Designing a minibinder against a bacterial nucleotidyl transferase domain

The binder covers a helix on the target, the loop after it and the nearby strands, a surface that mixes hydrophobic side chains with charged ones. The target is a bacterial polymerase nucleotidyl transferase domain-containing protein, and the binder is an 80-residue helical minibinder. All structures and effects on binding here are a model's predictions, and none has been measured.

Target sequence: MYKLCRVDIEQSGKIYEQLRELANLLKSEHKVNKVYLYGSFARGDFNEGSDIDLIIVGEFQGKMPQRIKKIFDLTSLPVEPLVYTEAEFEQMKQRPFLKQVLATAKEL

Starting binder: SDYEEMLKIAMNGLKEVEKLPKSPKVEKLRKKLHEIAKELKKAAKKNPDDDSKGFKKRLRKLFRILREIRKEKEKEEENN

The predicted pose of the binder on its target:
Amino acid sequence: MYKLCRVDIEQSGKIYEQLRELANLLKSEHKVNKVYLYGSFARGDFNEGSDIDLIIVGEFQGKMPQRIKKIFDLTSLPVEPLVYTEAEFEQMKQRPFLKQVLATAKEL
Amino acid sequence: SDYEEMLKIAMNGLKEVEKLPKSPKVEKLRKKLHEIAKELKKAAKKNPDDDSKGFKKRLRKLFRILREIRKEKEKEEENN
């Protein structure tokens, strides 16, 4: 069943609930250890058309695009995930992008 | 390489967009997807494992286009 998910201020509570459900599914069935929300949805200043920025960390095979396609296929939410193995995440935490993101990210 | 995997995804997306009823919006998406596929093919020859800003930008662009195609596909399913 497709979920038609649109970023809508009036439906923001439903979107956060759907994000928690997605994170729980990822952790319980897809060997994900951590899901971080960042960007406008973490700050609460999103608008119509905003993408949902996620960092997903877990046990993954293949290259980043394959992993992102897997997430893309699991949800109709407008997510922009970056998907790391735990080893990759530990290495990338020292780089400016993840340092900035993790400073204000919210773990789901 | 990561770019080769993105190219495979883009090519599958081109197959999906060709199945949709023609419209100005669908044709614009087809052109955008074709252009990103050309960029990915070129990138795969030069720097296949690049994690630079260029890689992230192309990844974001690709999946935004794919999301728009999925929206058009869902509209077609609702009209059936």

The binder's first helix lies against target K63, P65, Q66 and K69. Its third helix runs across target I68 and F72 and reaches the acidic D51 and E80. Every mutation is in the binder, and each mutant is compared with the baseline, the best design so far.

Is the S1N, R67Q mutant predicted to improve on the baseline? No, it is a large step backward. Binder S1 only grazes target K63, whereas R67 forms a salt bridge with target D51, lies against F72 and P78, and hydrogen-bonds to the V79 backbone. The mutant cannot be placed reliably, plausibly because glutamine is shorter and uncharged.

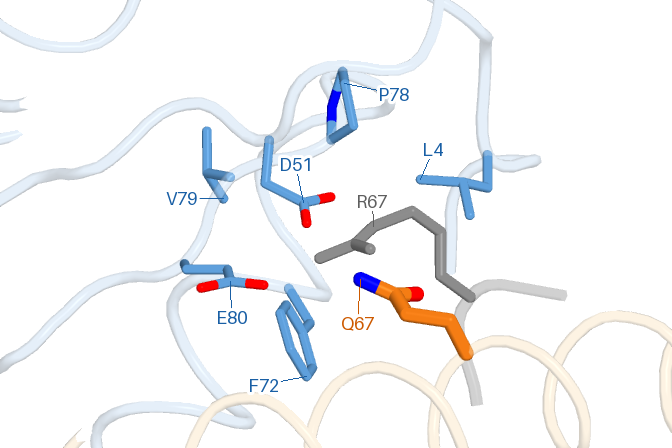
R67Q near target D51, F72, P78 and V79, with the old side chain gray, the new one orange and target residues blue. These views use one predicted model apiece and draw its polar contacts as dashes; some don't hold up in repeat predictions, and the text doesn't count them.

Does R67F with E77D help or harm predicted binding? It harms it greatly. Binder E77 has no lasting target contact. Phenylalanine at 67 could offer a greasy surface, but neither arginine's salt bridge nor its hydrogen bond, which may be why no dependable binding mode emerges.

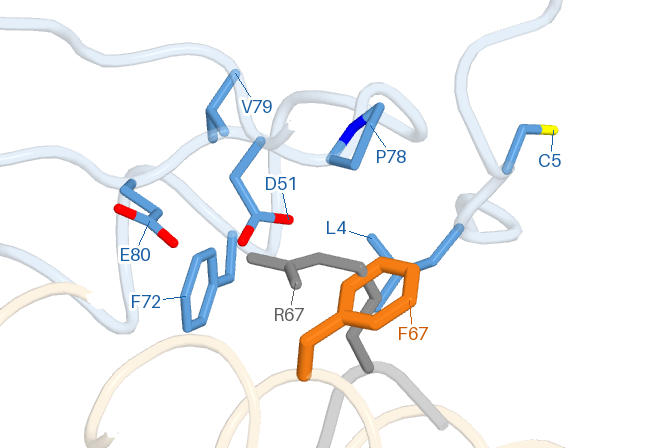
R67F near target D51, F72, P78 and V79.

Would the D51W, R70L mutant be preferred for engaging the target? No, the baseline is predicted to bind better. Binder R70 rests on target F72 and hydrogen-bonds to the F72 and T75 backbone. Leucine touches K69 and F72 but cannot make those bonds. The binder sits differently, and its loop position 51, previously free, now puts tryptophan against target P96, F97 and Q100.

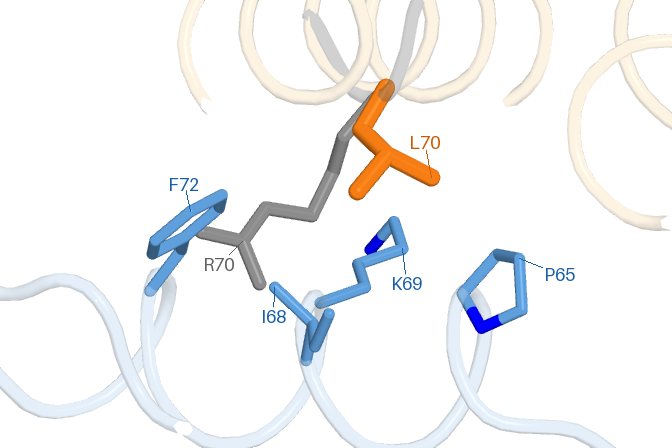
R70L near target K69 and F72.

Does E5K with R60M reduce predicted binding? Yes, sharply. Binder E5 touches target K63, P65 and Q66, while lysine keeps only Q66, perhaps repelled by K63. Methionine at 60 still touches target E80 but loses arginine's salt bridge to it.

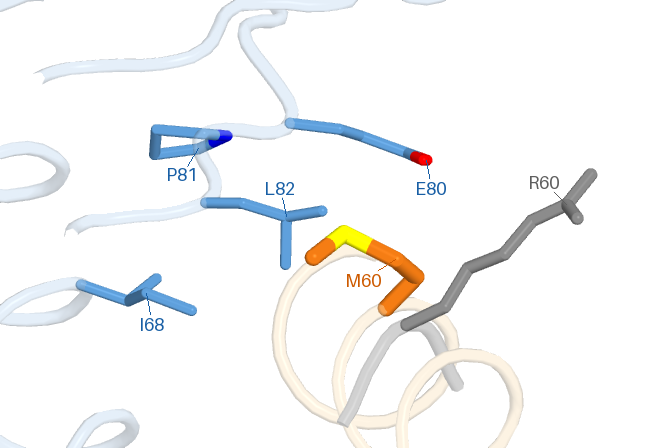
R60M near target I68, E80 and L82.

Is the I9P, F63L, E74K, E78Y mutant a predicted improvement? No, it fares far worse, with no trustworthy placement. In the baseline, binder I9 contacts target P65 and K69, and F63 contacts target I68, K69 and F72; binder E74 and E78 lie outside the interface. Proline may disrupt the first helix, and leucine offers less surface than phenylalanine.

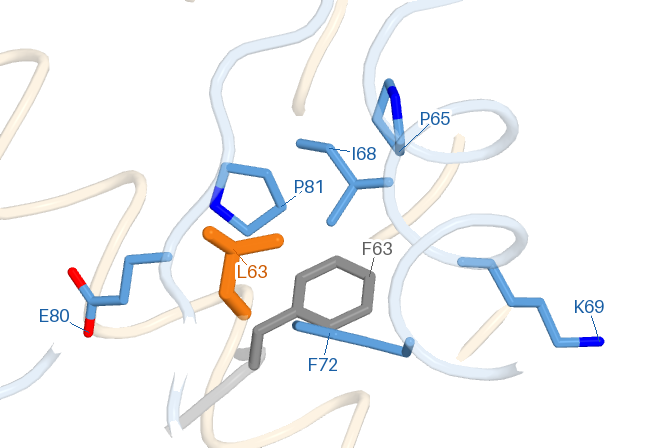
F63L near target I68, K69 and F72.

Do I9V, D49K, F55Y and R60Q help or harm? They harm predicted binding badly. The smaller valine keeps target P65 but loses K69. Binder F55 lies on target M64 and P65, whereas tyrosine only brushes L82. Glutamine at 60 gives up the salt bridge to target E80, and binder E5 loses target K63 and Q66. Loop position 49 stays clear of the target.

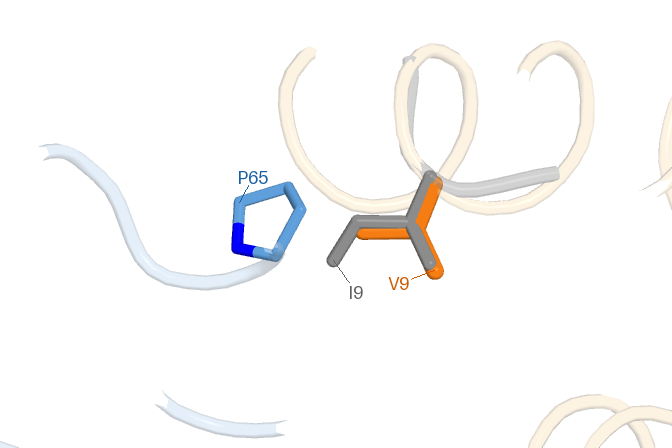
I9V near target P65.

Would the D2E, E5D, R70Y, E78I mutant be preferred? No, the baseline is predicted to bind far better. The binder adopts another orientation, with positions 2 and 5 leaving the area around target K63 and P65 for M92, R95, P96 and F97. Tyrosine at 70 still touches target F72, but hydrogen-bonds to the P65 backbone instead of F72 and T75. Position 78 remains free.

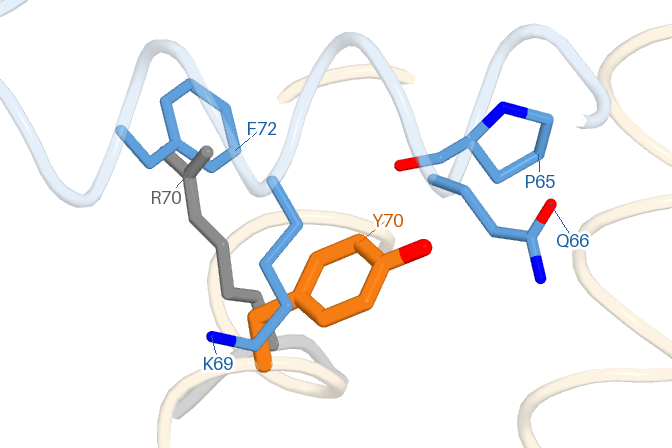
R70Y near target P65, K69 and F72.

Do E5R, L59A, F63Q and R70W reduce predicted binding? Yes, severely, and the model settles on no reliable arrangement. Alanine shortens the side chain that covered target P65 and I68, and glutamine puts a polar group where a ring met target I68 and F72. Position 5 turns positive beside target K63, and position 70 loses its backbone-binding arginine. Any of these could contribute.

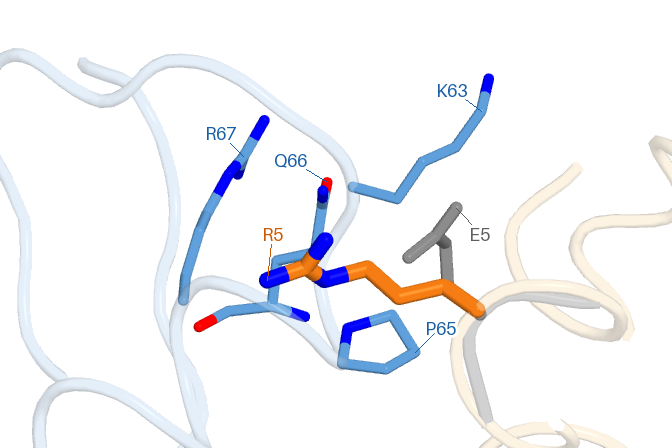
E5R near target K63, P65 and Q66.

Is the F63L, E77D mutant expected to improve on the baseline? No, it is a long step back. Leucine still meets target I68, K69 and F72, and position 77 stays free. Binder R70 gains a salt bridge to target D73, but R60 loses its packing against target E80 and R67 its hydrogen bond to target V79. The larger ring may help seat the whole helix.

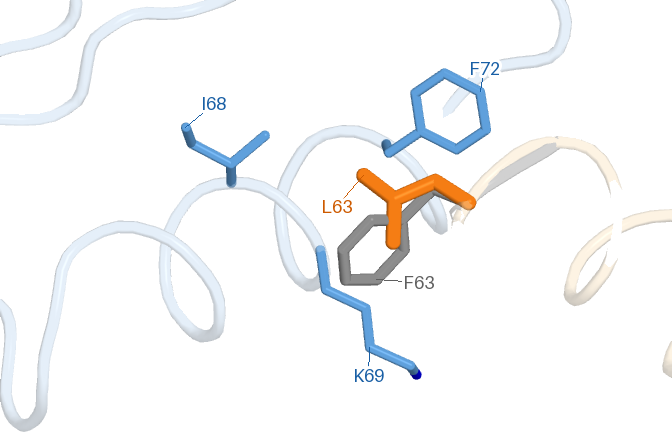
F63L near target I68, K69 and F72.

Do S1W, E5Y, R60L and R70K help or harm? The prediction is heavy harm, with no credible placement. Bulky rings arrive at positions near target K63. Leucine cannot pair with the charge of target E80, and lysine has fewer hydrogen-bond donors than arginine to offer the target backbone. The separate effects are unknown.

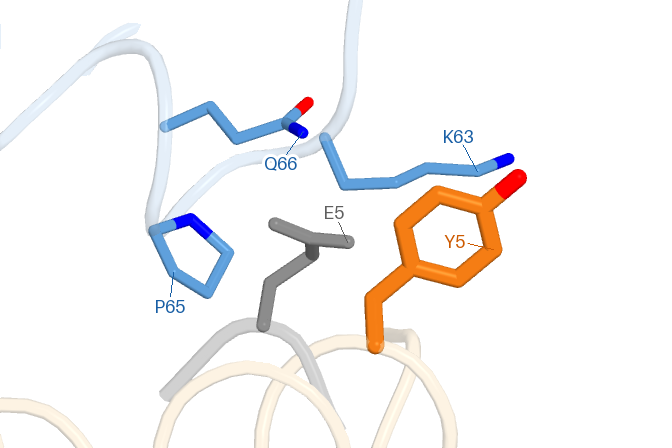
E5Y near target K63, P65 and Q66.

Would the D2E, F63L mutant be preferred? No, the model strongly favors the baseline. Glutamate at 2 keeps aspartate's contacts with target K63 and P65, while leucine at 63 loses target K69. Binder R64 also loses its salt bridge to target E80, and R67 its bond to target V79, again suggesting that the ring supports its neighbors.

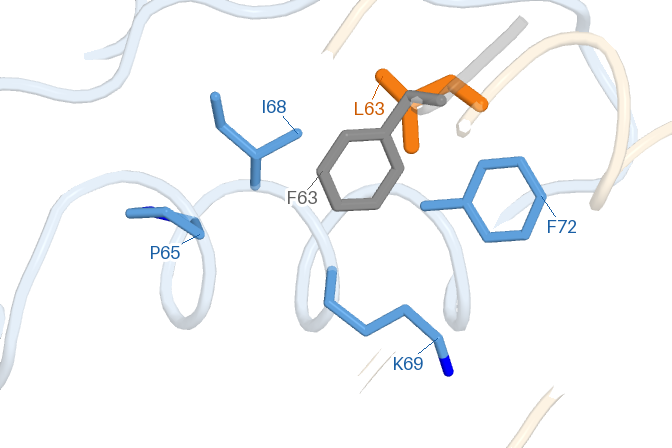
F63L near target I68, K69 and F72.

Does D2E with E18N reduce predicted binding? No, it increases it, and both mutations enter the baseline. Position 2 keeps target K63 but lets go of P65, and position 18 has no lasting contact before or after. The longer glutamate may suit the positive K63, though the contacts do not explain the gain.

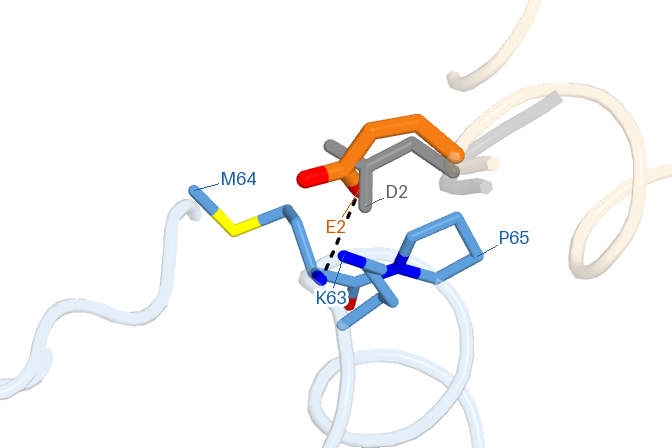
D2E near target K63, M64 and P65.

Is the I9Y, H34L mutant a predicted improvement on this new baseline? No, it is much worse. Tyrosine adds target Q66 to the P65 and K69 contacts of isoleucine, and binder E2 regains target P65. However, binder E5 loses target K63 and its hydrogen bond to Q66, and binder L66 loses target F72. Position 34, in the second helix, stays off the target, so any effect from it is presumably indirect.

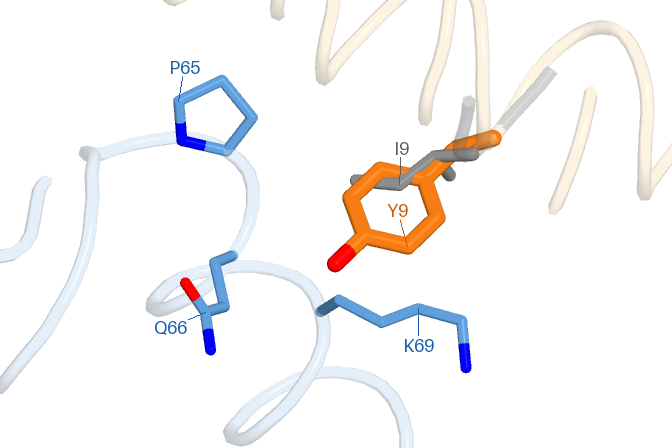
I9Y near target P65, Q66 and K69.

Do S1P, E5I, F55Y and R70K help or harm? They harm predicted binding. The binder shifts: position 1 moves from target K63 to R95, position 5 to target M64 and M92, and position 55 from target M64 and P65 to F97. Lysine at 70 keeps touching target F72 but lacks arginine's backbone hydrogen bonds.

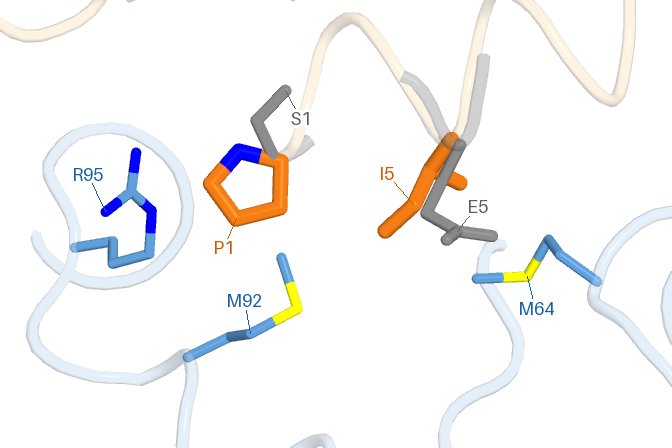
E5I and S1P near target M64, M92 and R95.

Would the E5I, I9Y, K22P, D50A mutant be preferred? Yes, it is predicted to bind better, and all four mutations carry forward. Isoleucine gives up the hydrogen bond to target Q66 but still lies against K63, P65 and Q66. Tyrosine spans target P65, Q66 and K69, and binder E2 regains target P65. Sitting a helical turn apart, the new side chains may form a continuous cover for that proline. Both appeared in weaker mutants, so context seems to matter, and the loop mutations at 22 and 50 may contribute without touching the target.

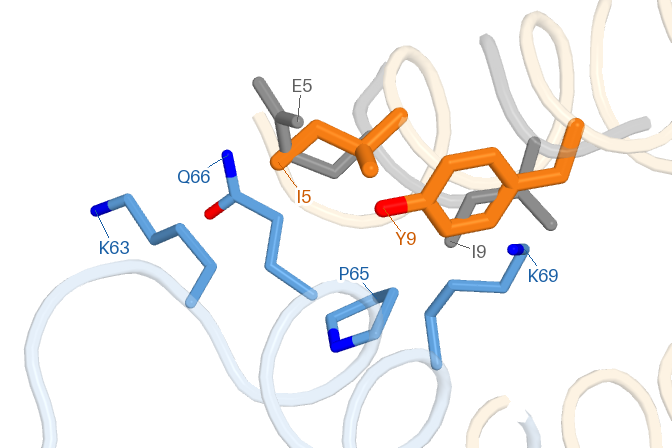
E5I and I9Y near target K63, P65, Q66 and K69.

Does E2D with K75R reduce predicted binding? Yes, it does. Aspartate touches target K63 and P65 just as glutamate does, and binder position 75 stays out of contact. The contacts leave the loss unexplained.

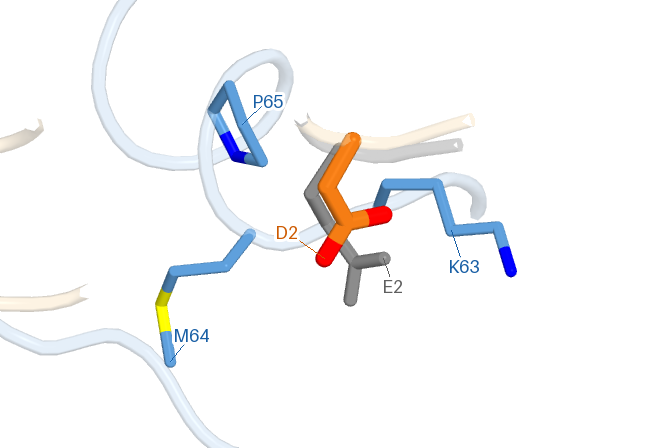
E2D near target K63, M64 and P65.

Is the E2D, H34L mutant a predicted improvement? No, it falls far behind. The shorter aspartate keeps target P65 but loses K63, and position 34 remains away from the target. Both mutants with H34L fare very poorly, so leucine there may disturb the binder's own fold, though it is never tested alone.

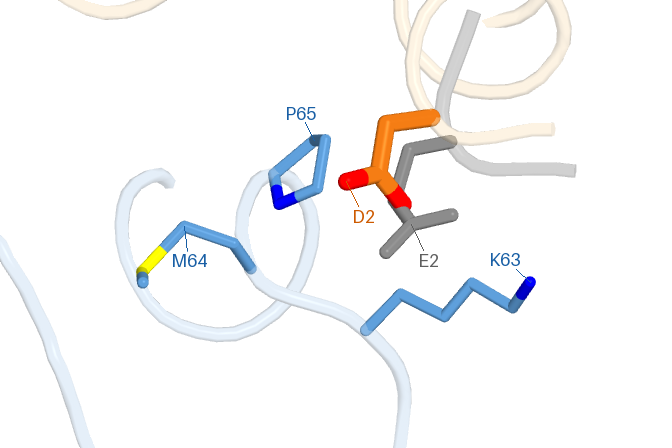
E2D near target K63, M64 and P65.

Do Y9T, L59M, R60N and R70F help or harm? They greatly harm predicted binding, and the binder sits differently. Threonine at 9 touches target M64 and P65 but loses Q66 and K69, while position 59 leaves target P65 and I68 for L82. Asparagine cannot keep the salt bridges that binder R60 makes in this baseline with target D53 and E80. Phenylalanine at 70 lies against target P65, K69 and F72 without any backbone hydrogen bonds.

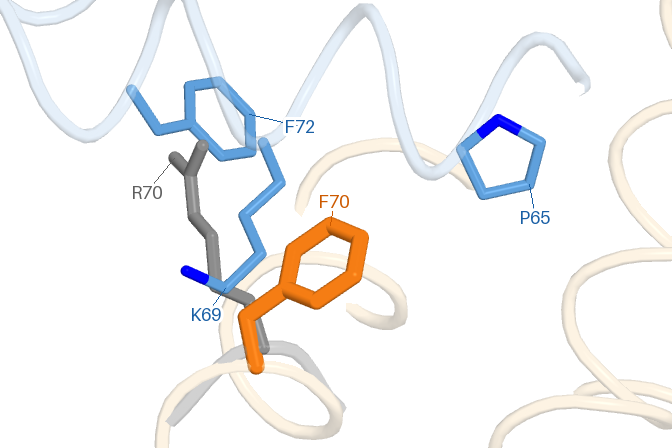
R70F near target P65, K69 and F72.

The best design carries D2E, E5I, I9Y, E18N, K22P and D50A. It is predicted to bind far better than the start, with a confidently modelled interface.

Final binder: SEYEIMLKYAMNGLKEVNKLPPSPKVEKLRKKLHEIAKELKKAAKKNPDADSKGFKKRLRKLFRILREIRKEKEKEEENN

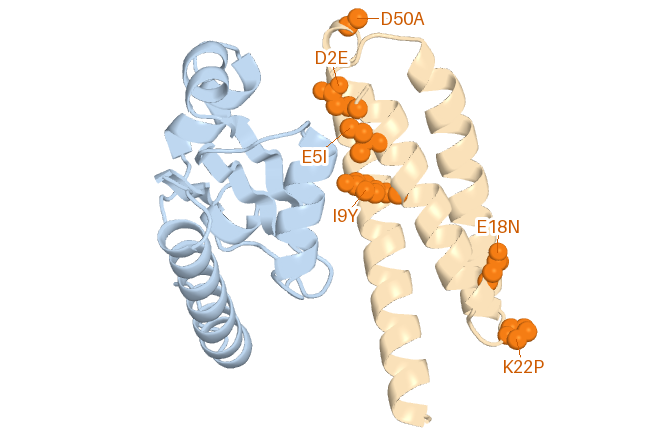
The final complex, with the target pale blue, the binder pale orange and side chains that differ from the start as orange spheres.

The predictions favor a hydrophobic cover over target P65, I68 and F72, supplied by binder I5, M6, Y9, F55, L59, F63 and L66. Position 63 appears to need its aromatic ring, since even leucine accompanies large losses. Isoleucine at 5 and tyrosine at 9 are favored in combination, and glutamate at 2, beside target K63, is tentatively preferred to aspartate.

Along the edge of this patch, the predictions favor arginines. Binder R60, R64 and R67 pair with the acidic group of target D51, D53 and E80, while R67 and R70 hydrogen-bond to the target backbone and lie against F72. Every mutant that replaces R60, R67 or R70 fares worse, although each carries other mutations too. The predictions argue against removing those arginines, shrinking the hydrophobic side chains, putting positive charge at position 5 or proline at 9, and assuming that a position outside the interface, such as 34, is free to change.